Scientist: A glutamate on a loop of the target, a RusA family crossover junction endodeoxyribonuclease from Actinomycetes, meets both a tyrosine and an arginine of our antibody Fv.

The target is: MTTFFVPGRPTAQGSKRHVGGGRMIEASIYLKPWRKTIAEVATHHRARDAALFPDQALAVDLEFVVNRPKYAIGKLLPAIKRSTGDIDKLTRAVLDGLTGICYRDDSQVTALTARKRLAAPGEETGVWITYRRDNTHLEQDTPCVTPPSAATASPPPSPTTTPVP

The starting antibody is: VH: EVQLQQSGAELARPGASVKLSCKASGYNFSVEYMQWVKQRPGQGLEWIGAIFALNDWIRYIQNFKGKATLTADKSSSTAYMQLSSLASEDSAVYYCARELQIDRRTIVDYWGQGTSVTVSS VL: DIVMTQSPASLSMAIGEKVTIRCITSTDISDILNWYQQKPGEPPKLLISEASKLEPGVPSRFSSSGYGTDFVFTIENMLSEDVADYYCLQTHSGLLTFGGGTKLEIK

Computed backbone of the complex, before any changes:
């Protein structure tokens, strides 16, 4: 399990605009520098932690720390303003930045969590990245919450639970 | 093997500026924070700020905003701190120190030898 | 802002005695606290990281414990070479705050 912080301005990926001829380009000028920072910091930590195997399933946990505006100082507020970015687009930028470094292909990411919050006072903005092997496929199948009692005529749900990544 | 070599002592007049340097070796300079700390004679340690050289991400504690300016040169693995509008209270030893990140924890593990700044009229 | 209260500010101990220094924080910093020794004319030296982890080469007579807001640093069987200033440092949330320091002297 490897955890590290990438300082900077978390930047959304997937905001496109047309430039003619059916082509699309990324709309944010901040994205490329952000992805470069992710890649270089991840390379540093991968080399120190002896890189994961390229054919393994991985779990990735992301914690985005975004700028706290002046009117939120001293308040317990969520990071919901549009300027903080959509969490799925922020996640896309990070997953693409880790490709070829922490894993060969983002299809190897079989479990993903992401959280977005305002920076605490004095806390720098960026993203906490944790990645580890996802061994969920090695666990035994278990019945969901269906009781084994054959005497119950009550409507218990009975499907066999499959692991979710 | 990690070493932080700081520049030599500075003697300056009130109102002048000085630029201190901290040359790092033995680790990847651009992807670890460099911390700066002040210690007045006979006094405790006071944090000034930090720089992440890869993207020039800089933090200052409030009382040093406008007093200290942090920069870094990745190609020479050297961090700099400029102190402006020098006054007698700026007479101190200034340390650079490396912040190592291990998981969610940070450790300030290696310190430079310190640079003495003396402000006299 | 995190306030670090370090006590005592000065301490005189005889060789062989037990030294106890405390740091109290204004907010929960988990175990993200370090202890430093500083001898005259020298930079601070890291002794203990993560509130309790002894750094390589540090004698076992040094120890520390604590979690959250209350941290204790101990020297068992003080030696003359332990005369120094001691500081706690928190690095939680990327802010650095030093305790006020403890001057340790031989009685």
């Amino acid at each position: 399990m490897t955890t590290f912080f990438v300082p900077g301005r978390p930047t959304a990926q997937g905001s496109k605009r047309h430039v003619g001829g059916g082509r699309m380009i990324e709309a944010s000028i901040y994205l490329k520098p952000w992805r470069k920072t992710i890649a270089e910091v991840a390379t540093h930590h991968r080399a120190r932690d002896a890189a994961l195997f390229p054919d393994q399933a991985l779990a990735v946990d992301l914690e985005f720390v975004v700028n706290r505006p002046k009117y939120a100082i001293g308040k317990l507020l969520p990071a919901i303003k549009r300027s903080t970015g959509d969490i799925d687009k922020l996640t896309r930028a990070v997953l693409d930045g880790l490709t070829g470094i922490c894993y060969r292909d983002d299809s190897q990411v079989t479990a993903l969590t992401a959280r977005k919050r305002l920076a605490a006072p004095g806390e720098e903005t960026g993203v906490w990245i944790t990645y580890r092997r996802d061994n969920t496929h090695l666990e035994q199948d278990t019945p969901c919450v269906t009781p084994p009692s054959a005497a119950t005529a009550s409507p218990p749900p009975s499907p066999t639970t499959t692991p979710v990544p | 093997e990690v070493q932080l070599q700081q520049s030599g002592a500075e003697l300056a007049r009130p109102g002048a500026s000085v630029k201190l340097s901290c040359k790092a070796s033995g680790y990847n300079f651009s992807v670890e924070y460099m911390q700066w700390v002040k210690q007045r004679p006979g006094q405790g340690l006071e944090w000034i700020g930090a720089i992440f050289a890869l993207n020039d991400w800089i933090r200052y504690i409030q009382n040093f905003k406008g007093k200290a300016t942090l920069t870094a040169d990745k190609s020479s693995s050297t961090a700099y701190m400029q102190l402006s509008s020098l006054a007698s209270e700026d007479s101190a030893v200034y340390y650079c120190a490396r912040e190592l990140q291990i998981d969610r924890r940070t450790i300030v593990d290696y310190w430079g030898q310190g640079t003495s700044v003396t402000v006299s009229s | 802002d995190i306030v670090m209260t370090q006590s005592p500010a000065s301490l005189s101990m005889a060789i062989g005695e037990k030294v106890t220094i405390r740091c109290i924080t204004s907010t929960d910093i988990s175990d993200i606290l370090n202890w430093y020794q500083q001898k005259p004319g020298e930079p601070p030296k890291l002794l203990i990281s993560e509130a309790s982890k002894l750094e390589p080469g540090v004698p076992s007579r040094f120890s520390s414990s604590g979690y959250g807001t209350d941290f204790v640093f101990t020297i068992e069987n003080m030696l003359s070479e332990d005369v120094a200033d001691y500081y706690c440092l928190q690095t939680h949330s990327g802010l650095l705050t030093f305790g006020g320091g403890t001057k340790l002297e031989i009685k």

Colleague: That is Glu124. Target residues go unprefixed, while H: and L: mark the heavy and light chains, each numbered sequentially. Every structure and binding effect we discuss is computed, not measured.

Scientist: The first round puts arginine in place of H:Leu54 and asphagine's short amide in place of H:Arg59, both in CDR-H2. What happens?

Colleague: It ranks far worse, with no reliable pose. H:Leu54 lay against helix residues Thr37 and Glu40, and H:Arg59 formed a salt bridge with Glu124, which neutral asparagine cannot do. Either change could be responsible.

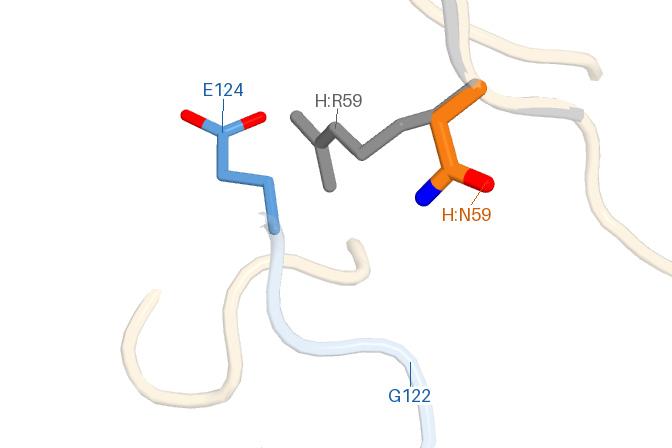
Asparagine in place of H:Arg59 near Gly122 and Glu124, with old side chains gray, new ones orange and target residues blue. In every panel, a dashed line is a polar contact in that particular model; the text goes by what most predictions agree on, which may be fewer bonds.

Scientist: What about threonine in place of H:Phe52, with proline in place of H:Gln101 in CDR-H3?

Colleague: Predicted binding is greatly reduced, and the placement is uncertain. H:Phe52 covered Pro7 and Val41, while H:Gln101 touched Phe5 and hydrogen-bonded to Arg48 through its own backbone. Threonine offers less nonpolar surface and proline constrains the backbone, so both are suspects.

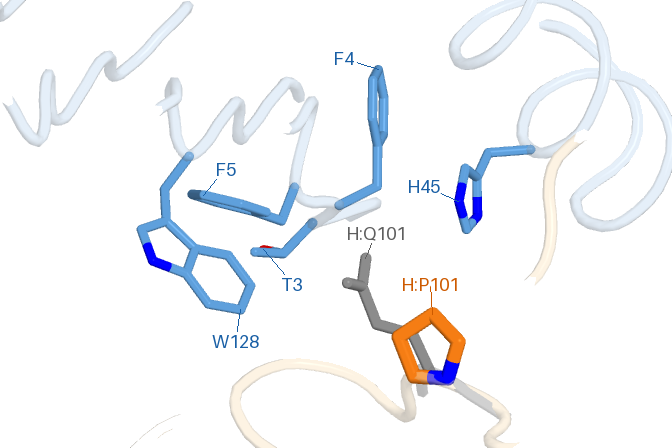
Proline in place of H:Gln101, overlaid on the parent pose near Phe5 and His45.

Scientist: And leucine in place of H:Phe52, alone?

Colleague: That comes out far behind in the prediction, without a dependable pose. Leucine is still hydrophobic, so I infer that spanning Pro7 on a strand and Val41 on a helix takes the ring's broad, flat face.

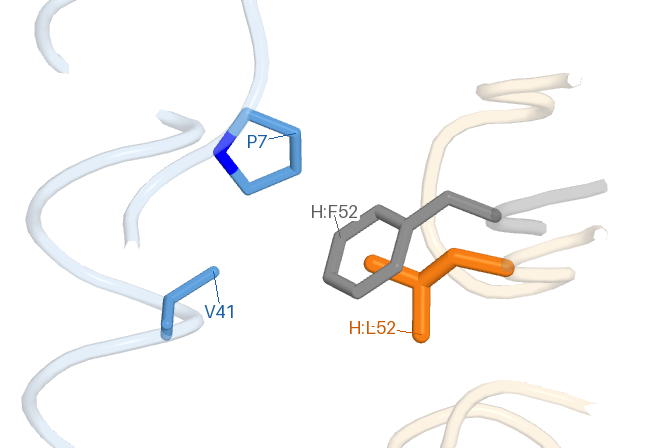
Leucine in place of H:Phe52, beside Pro7 and Val41.

Scientist: Next is tyrosine in place of H:Asn55, with glycine in place of H:Asp103.

Colleague: The pair ranks far worse and finds no convincing position. H:Asn55 hydrogen-bonded to the backbone of Pro7, whereas H:Asp103 only grazed Met1, Thr3 and Trp128. A bulky ring may not fit the small amide's space, though this round cannot separate the changes.

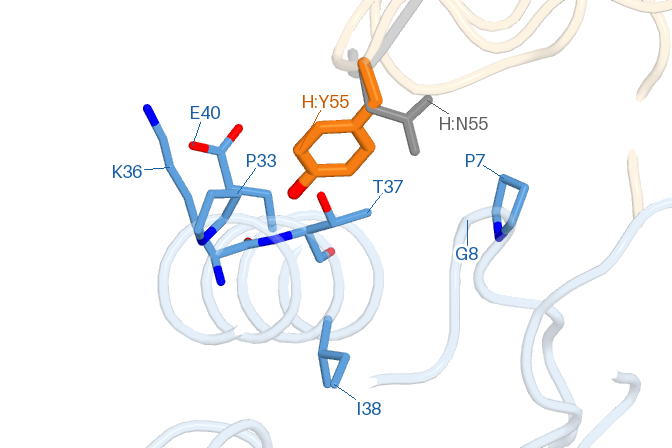
Tyrosine in place of H:Asn55, overlaid on the parent pose near Pro7 and Thr37.

Scientist: How does serine in place of H:Ile102 fare?

Colleague: Predicted binding is sharply reduced, with no trustworthy pose. The isoleucine merely brushed Arg48, so its contacts don't explain this. Perhaps it supports the shape of CDR-H3.

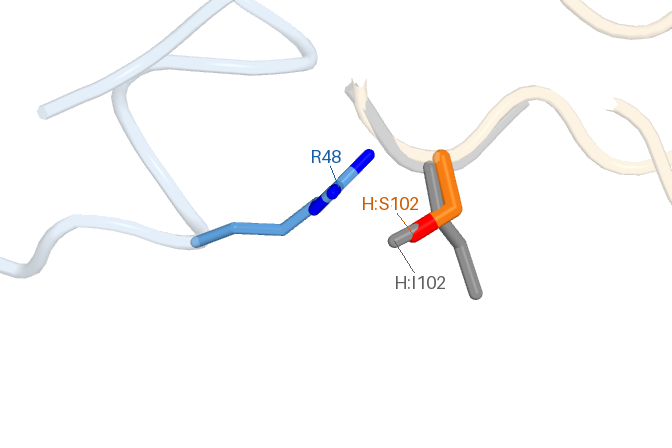
Serine in place of H:Ile102, near Arg48.

Scientist: And isoleucine in place of H:Arg59?

Colleague: It ranks far worse, and the complex is unresolved. Arginine both lay along Glu124 and paired with its charge. Isoleucine has neither the reach nor the charge, suggesting that this position needs a long, positive side chain.

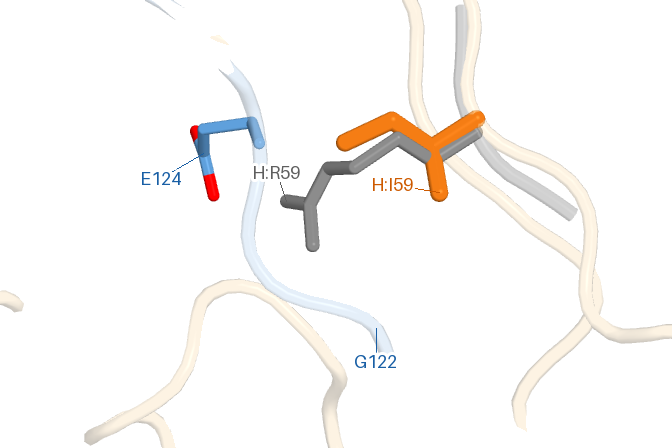
Isoleucine in place of H:Arg59, near Gly122 and Glu124.

Scientist: Now take histidine in place of H:Glu32, methionine in place of H:Arg104 and tyrosine in place of L:Ser93.

Colleague: Together they come out behind in the prediction. In CDR-H1, histidine keeps the hydrogen bond to His44 but loses the salt bridge to Arg48. Methionine rests against Thr3 and Trp128 but gives up arginine's pairing with Glu63. The tyrosine, where serine skimmed the Glu124 loop, meets Thr161 and Pro163 near the target's end. The lost charge pairs plausibly outweigh the new contacts.

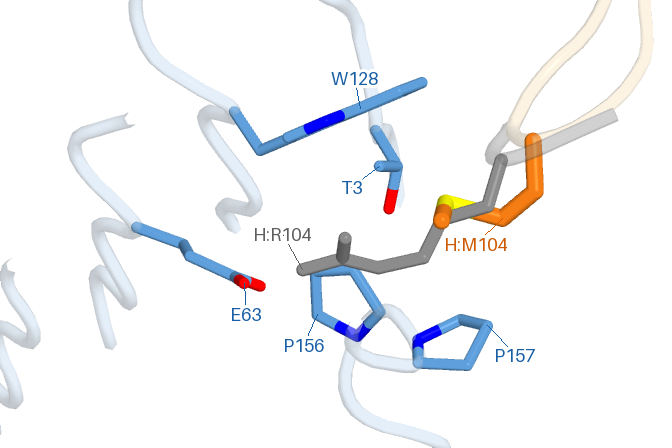
Methionine in place of H:Arg104, with Thr3, Glu63 and Trp128.

Scientist: What of asparagine in place of H:Arg59, glutamate in place of H:Asp103 and aspartate in place of L:Leu95?

Colleague: That ranks far worse, lacking a credible pose. The salt-bridging arginine is gone again, and an acid replaces the CDR-L3 leucine that touched Gly122. Added negative charge near Glu124 may compound the loss, but no change is isolated.

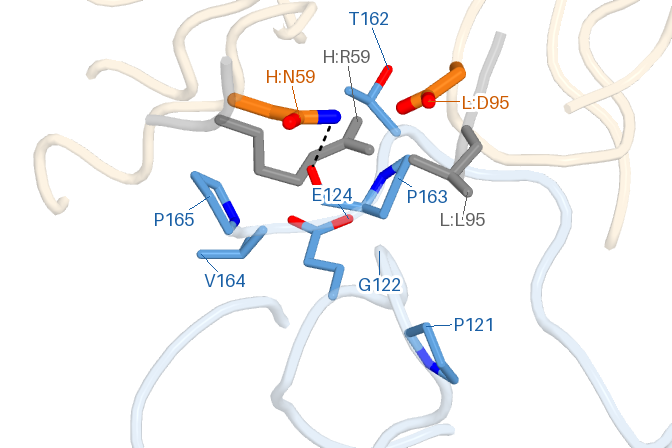
Asparagine in place of H:Arg59 and aspartate in place of L:Leu95, near Gly122 and Glu124.

Scientist: Then comes alanine in place of H:Leu54, with glycine in place of L:Asp31.

Colleague: Predicted binding is improved, and this becomes the parent sequence. Alanine only grazes Thr37 and Glu40, while H:Val31 gains contact with Glu40 and Val41. Less bulk may let the helix settle closer, although framework H:Lys74 now nears the like-charged Lys36. Neither residue at L:31 has a steady target contact, but that change could still contribute.

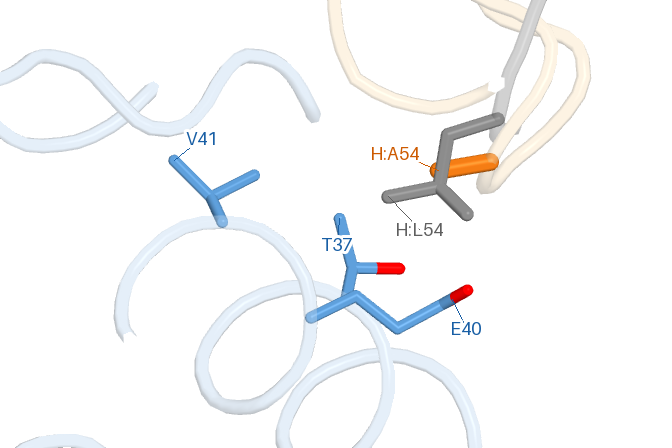
Alanine in place of H:Leu54, beside Thr37, Glu40 and Val41.

Scientist: What does glycine in place of H:Asp103 do by itself?

Colleague: It ranks better and is carried forward. Both residues just brush Thr3 and Trp128, so contacts offer no explanation; glycine may ease the loop's turn. This also points toward the tyrosine at H:55 as the earlier problem, though the parent sequence differed then.

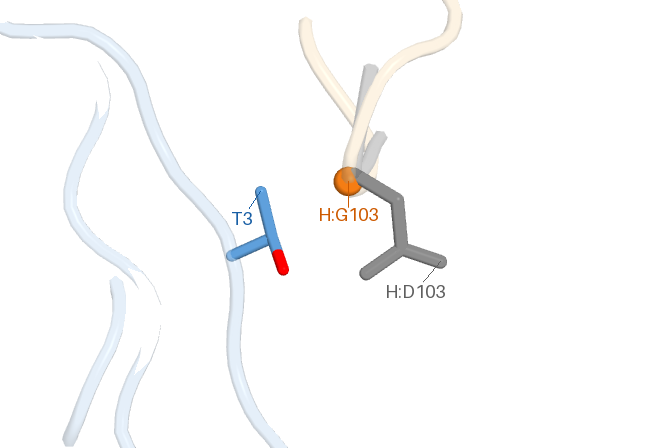
Glycine in place of H:Asp103, near Thr3.

Scientist: Consider tyrosine in place of H:Gln101, glycine in place of L:Ile32 and alanine in place of L:Gly94.

Colleague: They fall far behind in the prediction, with no settled pose. In this parent sequence, the glutamine nestles against Phe4, Phe5 and His45, where a ring might crowd. The light-chain residues had little or no target contact, but cannot be cleared on that basis.

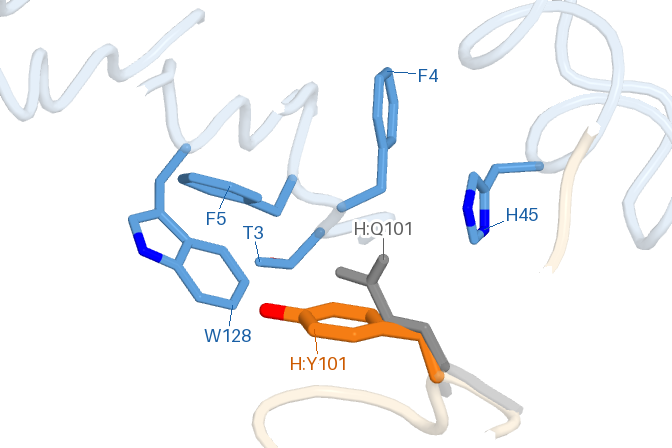
Tyrosine in place of H:Gln101, overlaid on the parent pose near Phe4, Phe5 and His45.

Scientist: How about aspartate in place of H:Asn28, glycine in place of H:Arg104 and serine in place of L:Gly94?

Colleague: Predicted binding is greatly reduced, and the docking is unreliable. Glycine removes the side chain that paired with Glu63 and leaned on Thr3 and Trp128. That is my main suspect, since the other positions only skimmed the target.

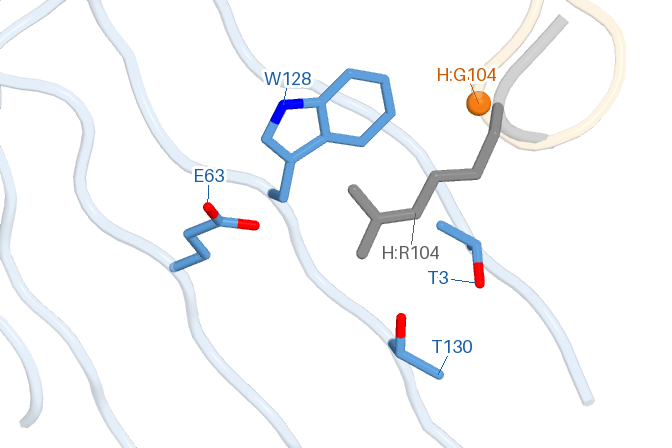
Glycine in place of H:Arg104, overlaid on the parent pose near Glu63 and Trp128.

Scientist: And alanine in place of L:Gly94, alone?

Colleague: Predicted binding is essentially unchanged, so glycine stays. Alanine touches Glu124 and makes a backbone hydrogen bond with Gly122, and H:Trp57 and L:Ser93 also bond to that loop. But H:Tyr33 no longer lies against Glu124, nor L:Leu95 against Gly122, so gains and losses seem to cancel.

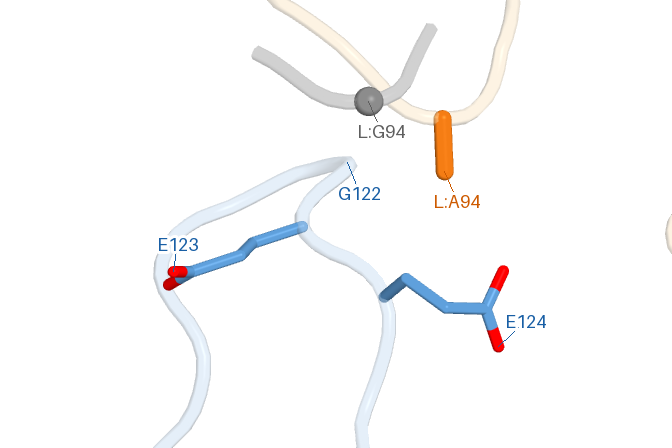
Alanine in place of L:Gly94, beside Gly122, Glu123 and Glu124.

Scientist: What follows from leucine in place of both H:Tyr33 and H:Phe52, with threonine in place of L:Leu95?

Colleague: The design ranks far worse and binds in a different modelled pose. Both rings had covered Pro7, and the tyrosine hydrogen-bonded to Glu124. Now H:Leu33 meets Lys32 and Lys36, H:Leu52 meets Pro33, and the threonine grazes Glu40, away from Gly122. The rings probably help fix the antibody's position.

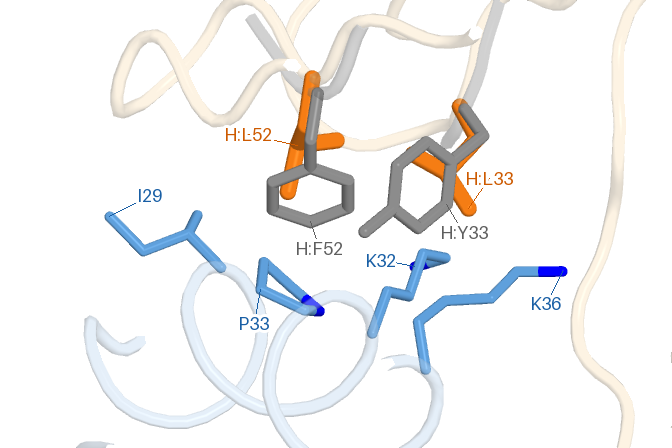
Leucine in place of H:Tyr33 and H:Phe52, with the designs overlaid near Lys32, Pro33 and Lys36.

Scientist: Take arginine in place of H:Thr106, threonine in place of H:Ile107 and glycine in place of L:Ile32.

Colleague: This comes out ahead in the prediction and becomes the parent sequence. None of the old residues steadily touched the target, but H:Arg106 now forms a salt bridge with Glu124. L:Gly94 gains a backbone hydrogen bond with Gly122, while H:Gln101 slips off Phe5 and His45. The new charge pair is a plausible cause, though it is not tested alone.

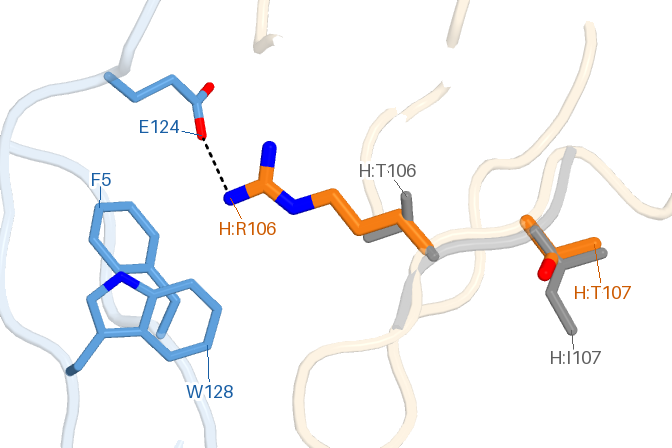
Arginine in place of H:Thr106 and threonine in place of H:Ile107, with Phe5, Glu124 and Trp128.

Scientist: And phenylalanine in place of H:Glu32, glutamine in place of H:Leu100 and alanine in place of L:Gly94?

Colleague: It ranks about level, so the parent sequence stays. Phenylalanine still rests on His44 but loses the hydrogen bond there and the salt bridge to Arg48. The glutamine drops leucine's faint contact with Arg48, and H:Arg106 loses its pairing with Glu124. New contacts to Glu124 from the alanine and H:Trp57 may compensate.

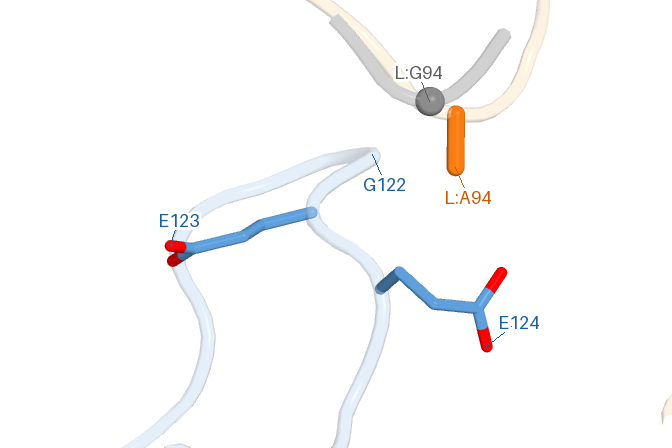
Alanine in place of L:Gly94, near Gly122 and Glu124.

Scientist: Which design is best overall?

Colleague: The one carrying H:Ala54, H:Gly103, H:Arg106, H:Thr107, L:Gly31 and L:Gly32. It ranks far better than the start, with a confidently predicted interface.

Its sequence is: VH: EVQLQQSGAELARPGASVKLSCKASGYNFSVEYMQWVKQRPGQGLEWIGAIFAANDWIRYIQNFKGKATLTADKSSSTAYMQLSSLASEDSAVYYCARELQIGRRRTVDYWGQGTSVTVSS VL: DIVMTQSPASLSMAIGEKVTIRCITSTDISGGLNWYQQKPGEPPKLLISEASKLEPGVPSRFSSSGYGTDFVFTIENMLSEDVADYYCLQTHSGLLTFGGGTKLEIK

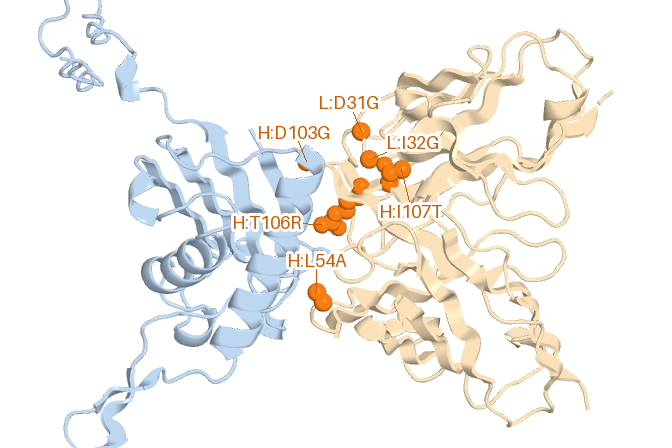
The final complex, with the target pale blue, the antibody pale orange and changed side chains as orange spheres.

Scientist: So what does this target want from a binder?

Colleague: The predictions favor aromatic rings over Pro7, from H:Tyr33, H:Phe52 and H:Trp57, with a small amide at H:55 bonding to its backbone. They favor positive charge around Glu124, from H:Arg59 and probably H:Arg106, and H:Arg104 reaching Glu63 beside Trp128. Along the helix, H:Val31 supplies nonpolar contact, H:Glu32 complements His44 and Arg48, and a small residue seems to suit H:54. In CDR-H3, keep H:Gln101 and H:Ile102, with glycine at H:103.

The clearest things to avoid are trading H:Phe52 for a smaller side chain, stripping the charge from H:59 and putting a small polar residue at H:102. Bulky rings at H:55 or H:101 and an acid at L:95 also look unfavorable, though they appear only alongside other changes.